User: What surface does this nanobody cover on its target, a bacterial DUF4143 domain-containing protein?

Target: MVNFILENAEGKVVGIEVKASSTVTGRDFKGLHALSEAIGKRFHRGIVLYTGTENIPFGKYLHALPVSYLWTYGTKKQNRK

Starting nanobody: QVQLQESGGGLVQPGGSLRLSCTASESMLGILNIGWYRQISGKERELVARIITVFNRIDYSDSVKGRFTITRDNTKNTVYLQMNSLKRGDTAVYYCNALEFADGRFNDIWGQGTQVTVSS

Folding the sequences together gives this model.
């Protein structure tokens, strides 16, 4: 189930799932695929926010992203040793 | 990639108010967070206020809580910073910053900055 829908004035849509796990599989994108098929060209992007650490593509417009990036990316040097 | 343009800076007396604007060059649909940072001369850039768009959550630095308010208008692709009860210590270059996810990449986007000077 898609947890959040962001839509702009032109009707373009970003679908967002939130998963409380550090792992993600293609099955976690099932709701986003369904959204994409339902709205066609209005579908801009699908994102699963999860507790892992990597940006993982699952298709051209589908990615798993670390939820932590929402708070830390506006600072320089996220690449600590 | 979106571009950000700040406006609204200037010279103001202590106790005064200013409203900063940050306008995105295109839809903010792919923006995961957007907000304001400032650089006080001789210091590191610091967070002022930030909207986490997915959760509609606002973070303020302790130094501005109760005095500054961040808002957004998605129909105008614009974020505002209302700055009230300004103090000399608020003098800084204020930058708009956004985290955009586009084309499989994170883009950390900064405006050019707008000077705010609080002086009598």
């Amino acid at each position: 189930m898609v947890n959040f829908i962001l839509e702009n004035a032109e009707g373009k849509v970003v679908g967002i799932e939130v998963k409380a796990s550090s792992t993600v599989t293609g099955r976690d994108f099932k709701g986003l695929h369904a959204l994409s098929e339902a709205i066609g060209k209005r579908f801009h992007r699908g994102i699963v926010l999860y507790t892992g650490t990597e940006n993982i593509p699952f298709g051209k417009y589908l990615h798993a992203l670390p939820v932590s990036y929402l708070w830390t990316y506006g600072t320089k040097k996220q690449n600590r040793k | 990639q979106v571009q950000l343009q700040e406006s609204g800076g200037g010279l103001v007396q202590p106790g005064g108010s200013l409203r900063l604007s940050c306008t995105a060059s295109e839809s903010m649909l792919g923006i995961l967070n957007i907000g304001w940072y400032r650089q006080i001369s001789g210091k590191e850039r610091e967070l002022v206020a930030r909207i986490i768009t997915v959760f509609n959550r606002i973070d303020y630095s302790d130094s501005v809580k109760g005095r500054f308010t961040i808002t957004r208008d998605n129909t105008k692709n614009t974020v505002y910073l209302q700055m009230n009860s300004l103090k000399r210590g608020d003098t800084a270059v204020y930058y708009c910053n956004a985290l955009e996810f586009a084309d499989g990449r994170f883009n950390d986007i900064w405006g050019q900055g707008t000077q705010v000077t609080v002086s009598s």

Expert: It covers a largely hydrophobic face formed by the target's strands, a short helical stretch including Y69, L70 and W71, and the loop carrying Y73 and G74. The binder's CDR1 lies near target N8 and L70, CDR2 reaches F4, I16 and W71, and CDR3 runs from R45 to Y73. Numbering is sequential along each chain, not an antibody scheme. All structures and binding effects here are computed, not measured.

User: The first trial changes the binder's F to Q at position 101, in CDR3, where the ring rests against target R45, N55, H63 and L65. Is that predicted to improve binding?

Expert: No, predicted binding is worse, so F stays. The variant has no reliable docked position. Glutamine's polar amide probably cannot replace a flat, nonpolar ring against these side chains.

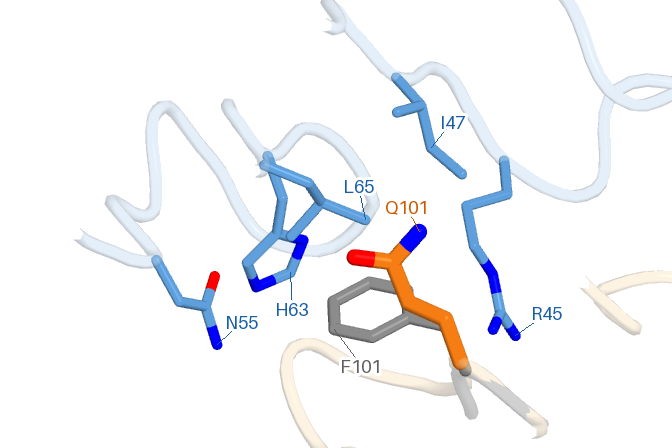
F to Q at position 101, overlaid on the earlier pose near R45, I47, N55, H63 and L65, with the old side chain gray, the new orange and target residues blue. Here and below, any dashes link polar atoms that lie close in one sampled model; only those that persist from model to model count as bonds in the text.

User: Binder F106, also in CDR3, touches target N55, L65, Y69 and Y73. Explain what F to M at position 106 does to predicted binding.

Expert: It enhances predicted binding, and this becomes the best design so far. Methionine keeps L65, Y69 and Y73 but lets go of N55, while binder L29 loses target V13. A flexible, nonpolar chain may settle against the tyrosines more easily than a rigid ring.

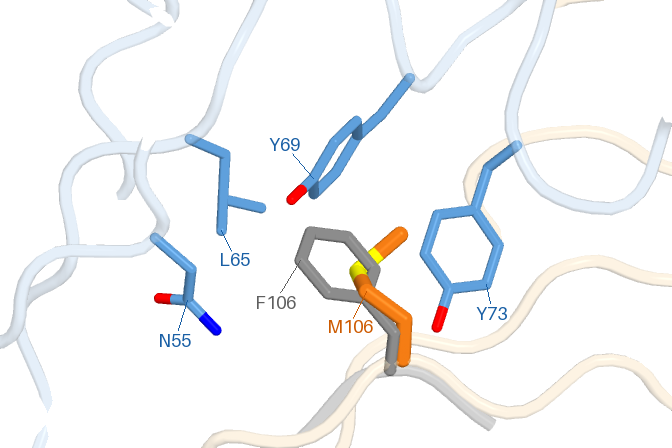
F to M at position 106, with target N55, L65, Y69 and Y73.

User: In the binder's CDR2, D59 only grazes target W71. Does the variant with D to W at position 59 lose predicted affinity?

Expert: Yes, predicted affinity is lost relative to the best design so far, and D stays. The tryptophan finds no lasting contact with the target, so it seems to add bulk without gaining a partner.

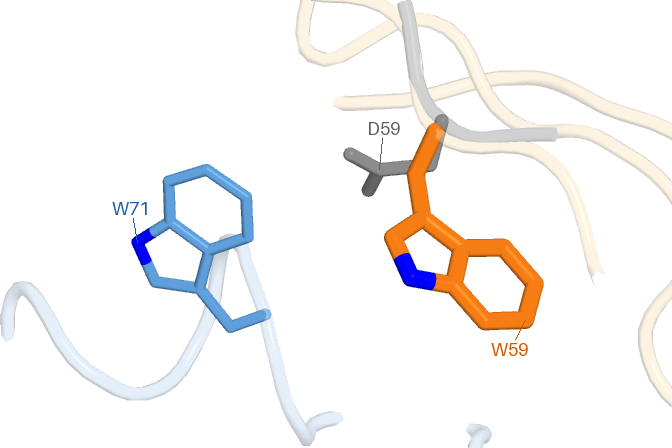
D to W at position 59, with target W71.

User: Does D to E at position 59, at that same faint contact, improve predicted binding?

Expert: No, it is roughly neutral in the model and is not kept. Glutamate forms a hydrogen bond to target W71, but the cost of ordering a longer side chain may offset it.

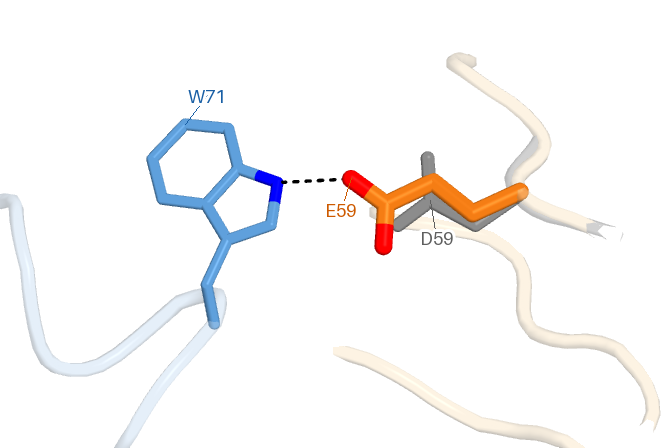
D to E at position 59, beside target W71.

User: Binder F101 now contacts target R45, H63 and L65. Explain the expected effect of F to W at position 101.

Expert: It severely impairs predicted binding and is dropped. The model can no longer place the binder with confidence. Tryptophan is aromatic too, but its double ring is probably too large for this site.

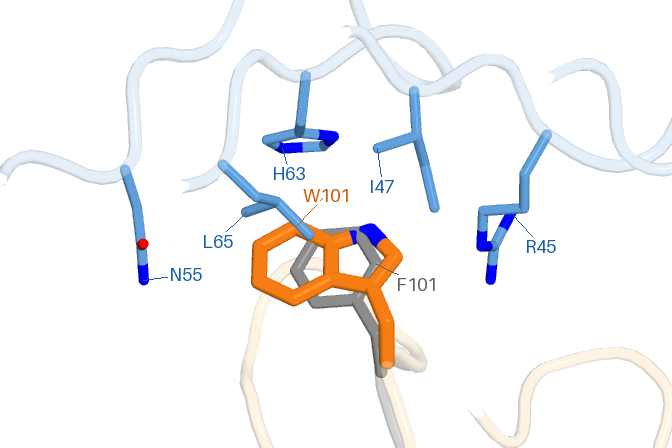
F to W at position 101, with target R45, I47, N55, H63 and L65.

User: L99, in the binder's CDR3, leans on target Y73. Does L to E at position 99 cost predicted affinity?

Expert: No, predicted affinity is preserved, though with no clear gain L stays. Glutamate still touches Y73 and forms a salt bridge with target K76. Binder Y37 and N97 also reach K76, the latter with a hydrogen bond. Drawing charged groups out of water may cost about what these contacts return.

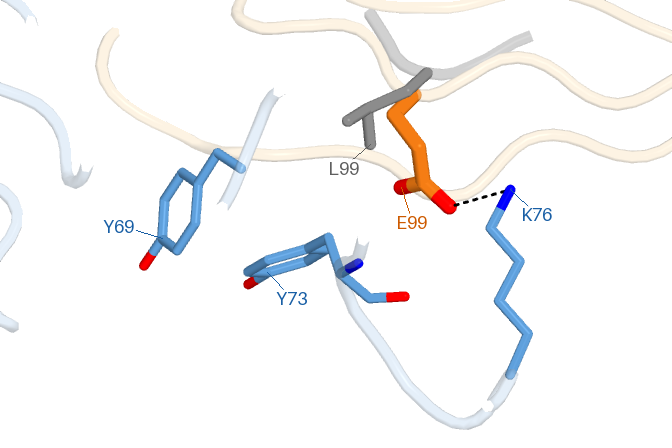
L to E at position 99, with target Y69, Y73 and K76.

User: Does F to Y at position 101, the binder ring against target R45, H63 and L65, improve predicted binding?

Expert: No, it makes predicted binding worse and is set aside. Again the docking is uncertain. Tyrosine adds only a hydroxyl, so together with Q and W it suggests a site that suits phenylalanine's size and lack of polarity.

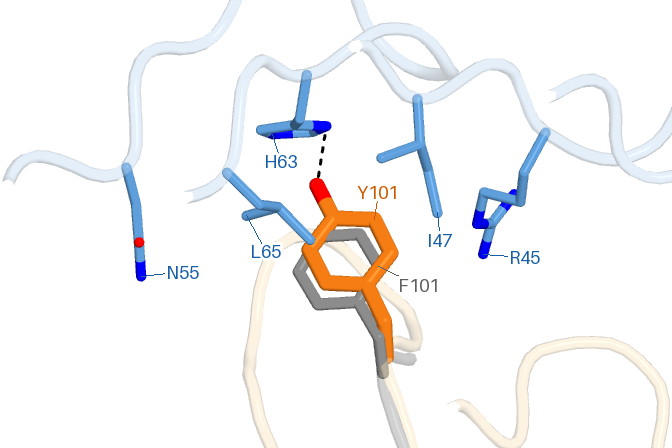
F to Y at position 101, with target R45, I47, N55, H63 and L65.

User: Binder D103, in CDR3, just brushes target R45. Explain what D to E at position 103 does in the model.

Expert: It leaves predicted binding essentially unchanged, and D remains. Glutamate is just as marginal a neighbour of R45, so the extra reach apparently does not turn opposite charges into a useful pair.

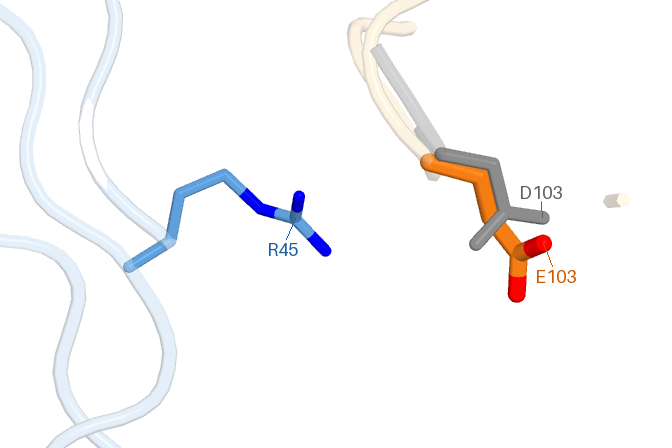
D to E at position 103, with target R45.

User: Binder R50, in CDR2, lies against target W71 and hydrogen bonds to its backbone. Does R to I at position 50 lose predicted affinity?

Expert: Yes, predicted affinity falls, so R stays. Isoleucine touches target Y73 instead of W71, and binder M106 loses Y73. A short, nonpolar side chain probably lacks the reach to cover W71, and it cannot supply the hydrogen bond.

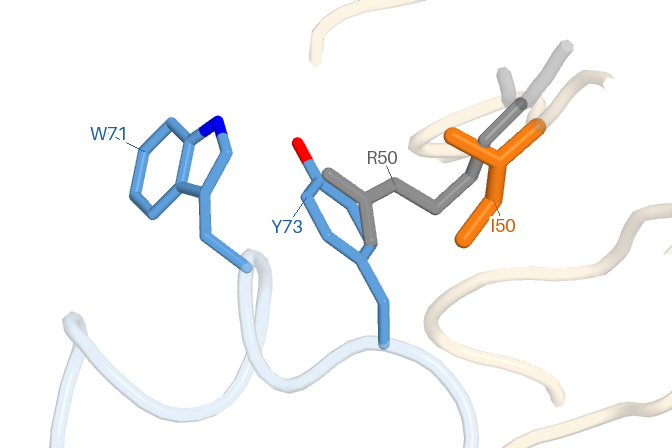
R to I at position 50, with target W71 and Y73.

User: Binder D59 still sits at the fringe of target W71. Does D to M at position 59 improve predicted binding?

Expert: No, predicted binding weakens, and the substitution is dropped. Methionine makes no steady target contact, and binder R50 loses its hydrogen bond to the W71 backbone. Since E is tolerated while W and M are not, an acidic group may help organize this edge.

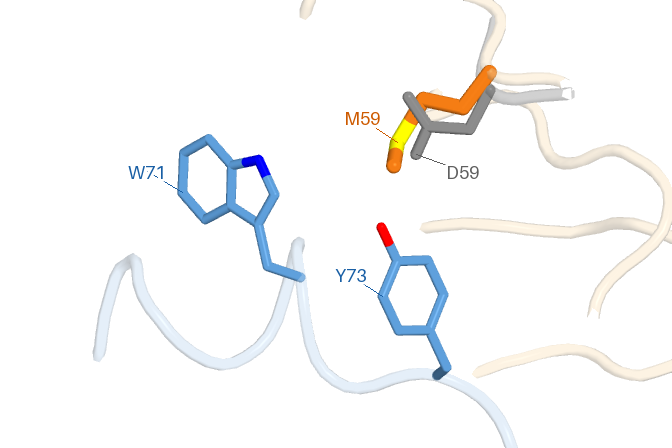
D to M at position 59, with target W71 and Y73.

User: Binder N97, at the base of CDR3, has no consistent target contact. Explain the predicted effect of N to W at position 97.

Expert: It enhances predicted binding and joins M106 in the best design so far. The tryptophan lies against target G74, where the lack of a side chain probably leaves room for a broad ring. Binder L29, Y37 and L99 gain target V13, G74 and L70 respectively. Meanwhile binder V54 loses L70, F55 loses F4, and R50 loses its bond to the W71 backbone, so the benefit may involve a wider resettling.

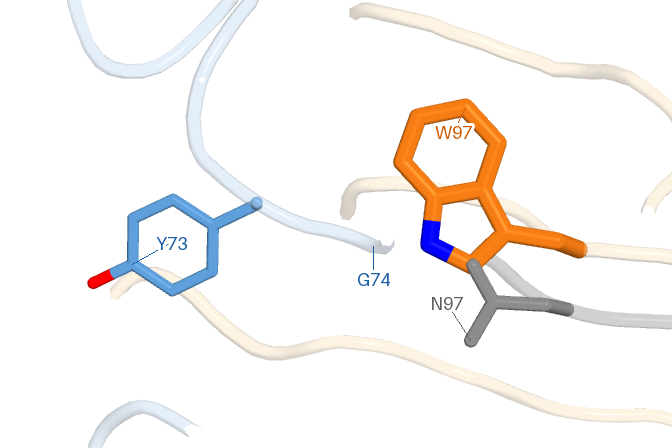
N to W at position 97, with target Y73 and G74.

User: In the binder's CDR3, R105 hardly meets target N55. Does R to P at position 105 lose predicted affinity?

Expert: Yes, a great deal of predicted affinity is lost, and R stays. Proline is equally peripheral to N55. Binder D103 gains a salt bridge with target R45, while binder L99 loses target L70. These shifts hardly explain so large a drop, but proline's constrained backbone may distort the loop carrying F101 and M106.

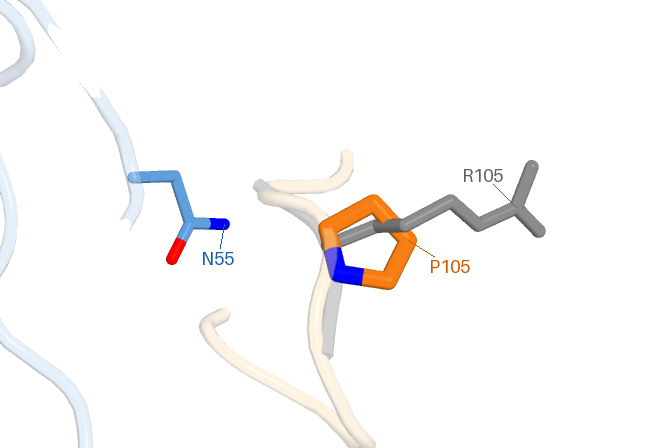
R to P at position 105, with target N55.

User: Binder T53, in CDR2, skims target L6. Does T to N at position 53 improve predicted binding?

Expert: No, the prediction is roughly neutral, and it is not kept. Asparagine also only skims L6, as might be expected when one short polar side chain replaces another.

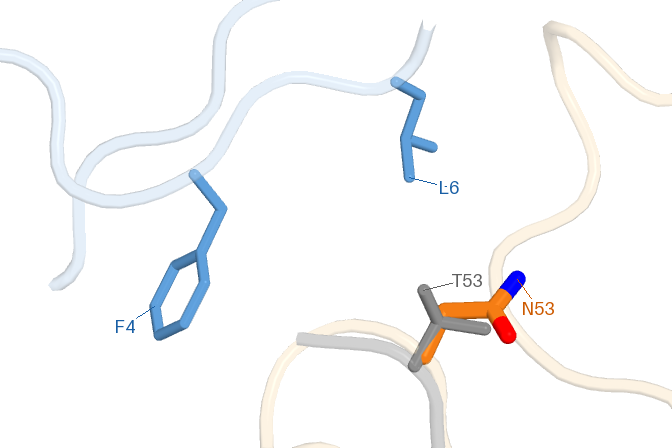
T to N at position 53, with target F4 and L6.

User: Binder L32, in CDR1, sits against target L70. Explain what L to W at position 32 is expected to do.

Expert: It sharply impairs predicted binding, so L remains. No trustworthy binding arrangement emerges. The surroundings are hydrophobic, but probably too tight for tryptophan.

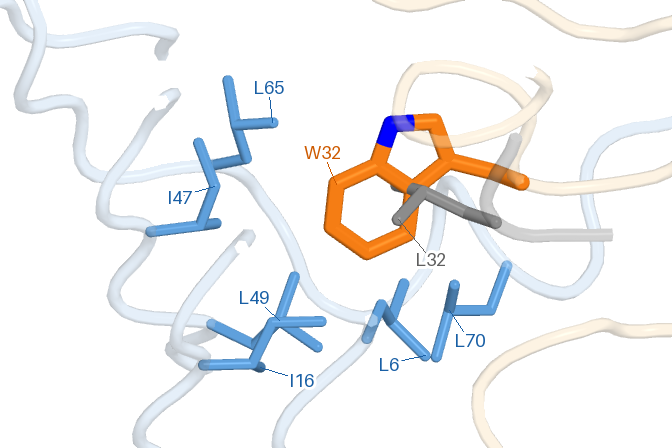
L to W at position 32, with target L6, I16, I47, L49, L65 and L70.

User: Binder V54, in CDR2, nestles against target F4, I16 and L49. Does V to I at position 54 give up predicted affinity?

Expert: Yes, predicted affinity drops, and V stays. Isoleucine keeps I16 but trades F4 and L49 for L6 and L70. Binder F55 regains target F4, while binder L29 loses V13 and L99 loses L70. Even this small addition seems to shift a close fit.

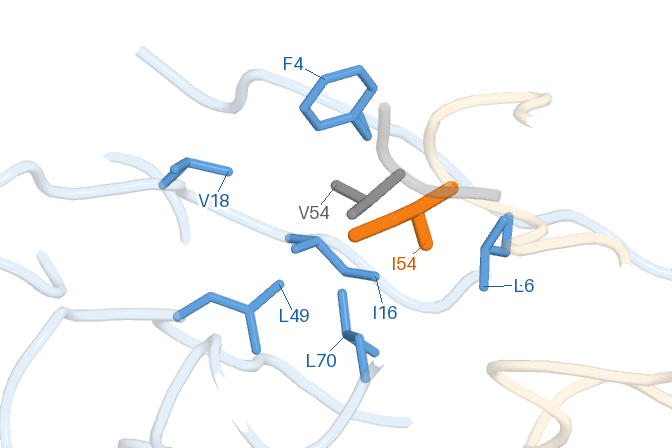
V to I at position 54, with target F4, L6, I16, V18, L49 and L70.

User: Binder M106 now touches target Y69 and Y73. Does M to Q at position 106 improve predicted binding?

Expert: No, it makes predicted binding far worse and is discarded. Glutamine touches the same tyrosines, and binder F55 and L99 even gain target F4 and Y69 respectively. As Q and M are similar in length, the likely cost is burying a polar amide.

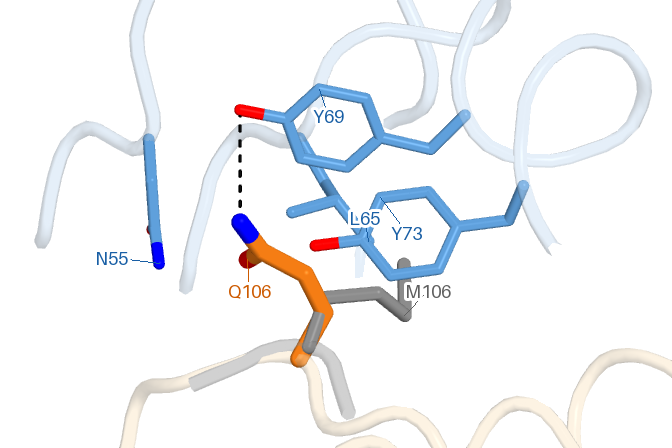
M to Q at position 106, with target N55, L65, Y69 and Y73.

User: Explain what M to L at position 106, against those same tyrosines, does to modelled binding.

Expert: It impairs modelled binding, though less than Q, so M stays. Leucine keeps both tyrosines, but binder D108 loses target Y73. With F and L both trailing M, the site seems to favor a slender, unbranched shape as well as nonpolar character.

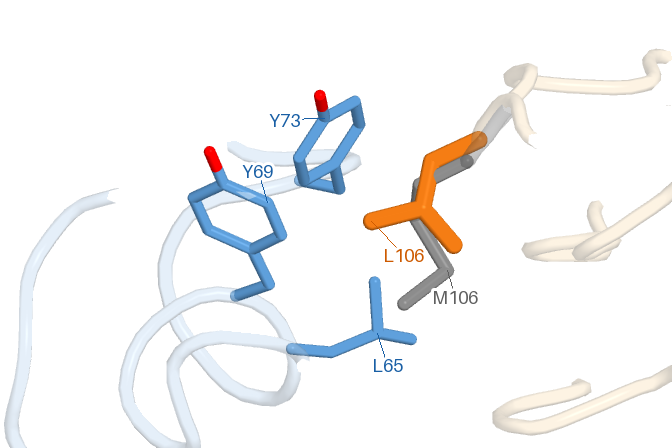
M to L at position 106, with target L65, Y69 and Y73.

User: Binder T53 still only skims target L6. Does the variant with T to R at position 53 lose predicted affinity?

Expert: No, it gains predicted affinity and becomes the best design so far. Arginine makes firm contact with L6, and binder F55 regains target F4. Its long hydrocarbon stem can probably cover leucine in a way T and N cannot, leaving the charge in water.

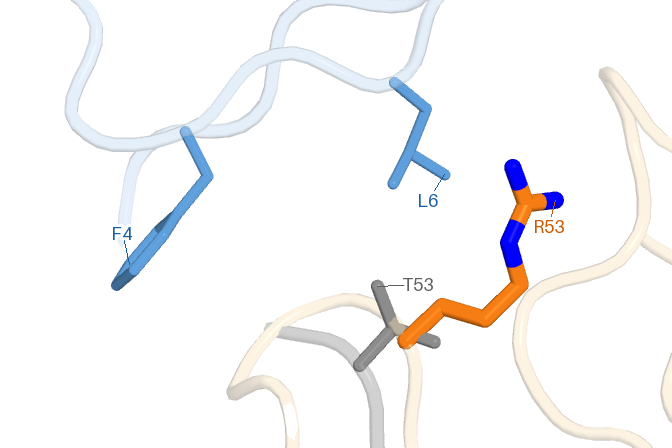
T to R at position 53, with target F4 and L6.

User: Which design comes out best overall?

Expert: The one combining F to M at position 106, N to W at position 97 and T to R at position 53. It is predicted to bind far better than the start, although confidence in its interface is only moderate.

Final nanobody: QVQLQESGGGLVQPGGSLRLSCTASESMLGILNIGWYRQISGKERELVARIIRVFNRIDYSDSVKGRFTITRDNTKNTVYLQMNSLKRGDTAVYYCWALEFADGRMNDIWGQGTQVTVSS

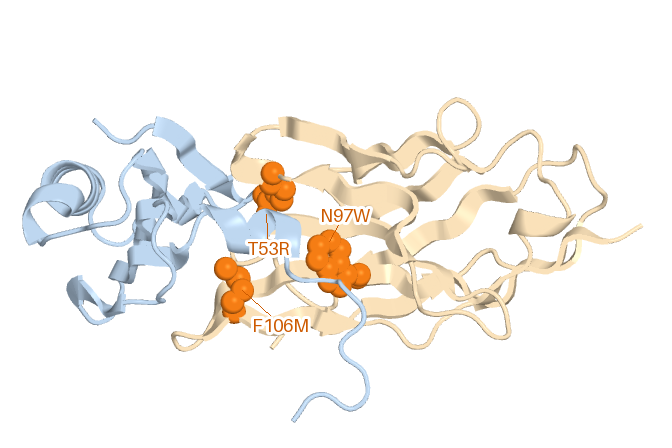
The final complex, with the target pale blue, the binder pale orange and the side chains that differ from the start as orange spheres.

User: What does this target want from a binder?

Expert: The predictions favor closely fitted, mostly nonpolar contacts. In CDR3, that means phenylalanine at 101 against target R45, H63 and L65, flexible methionine at 106 against Y69 and Y73, and a broad ring at 97 over Y73 and G74. In CDR2, they favor arginine at 50 against target W71, a long side chain at 53 along L6, and compact valine at 54 against F4, I16 and L49. In CDR1, leucine suits position 32 beside target L70. Binder L29, N33, I52 and F55 also carry contacts, though no substitution tests them.

The predictions argue against extra bulk at binder positions 32, 54 and 101, polar groups at 101 or 106, proline at 105, and hydrophobic replacements for the acid at 59. A new hydrogen bond or salt bridge at the rim does not by itself bring a predicted gain.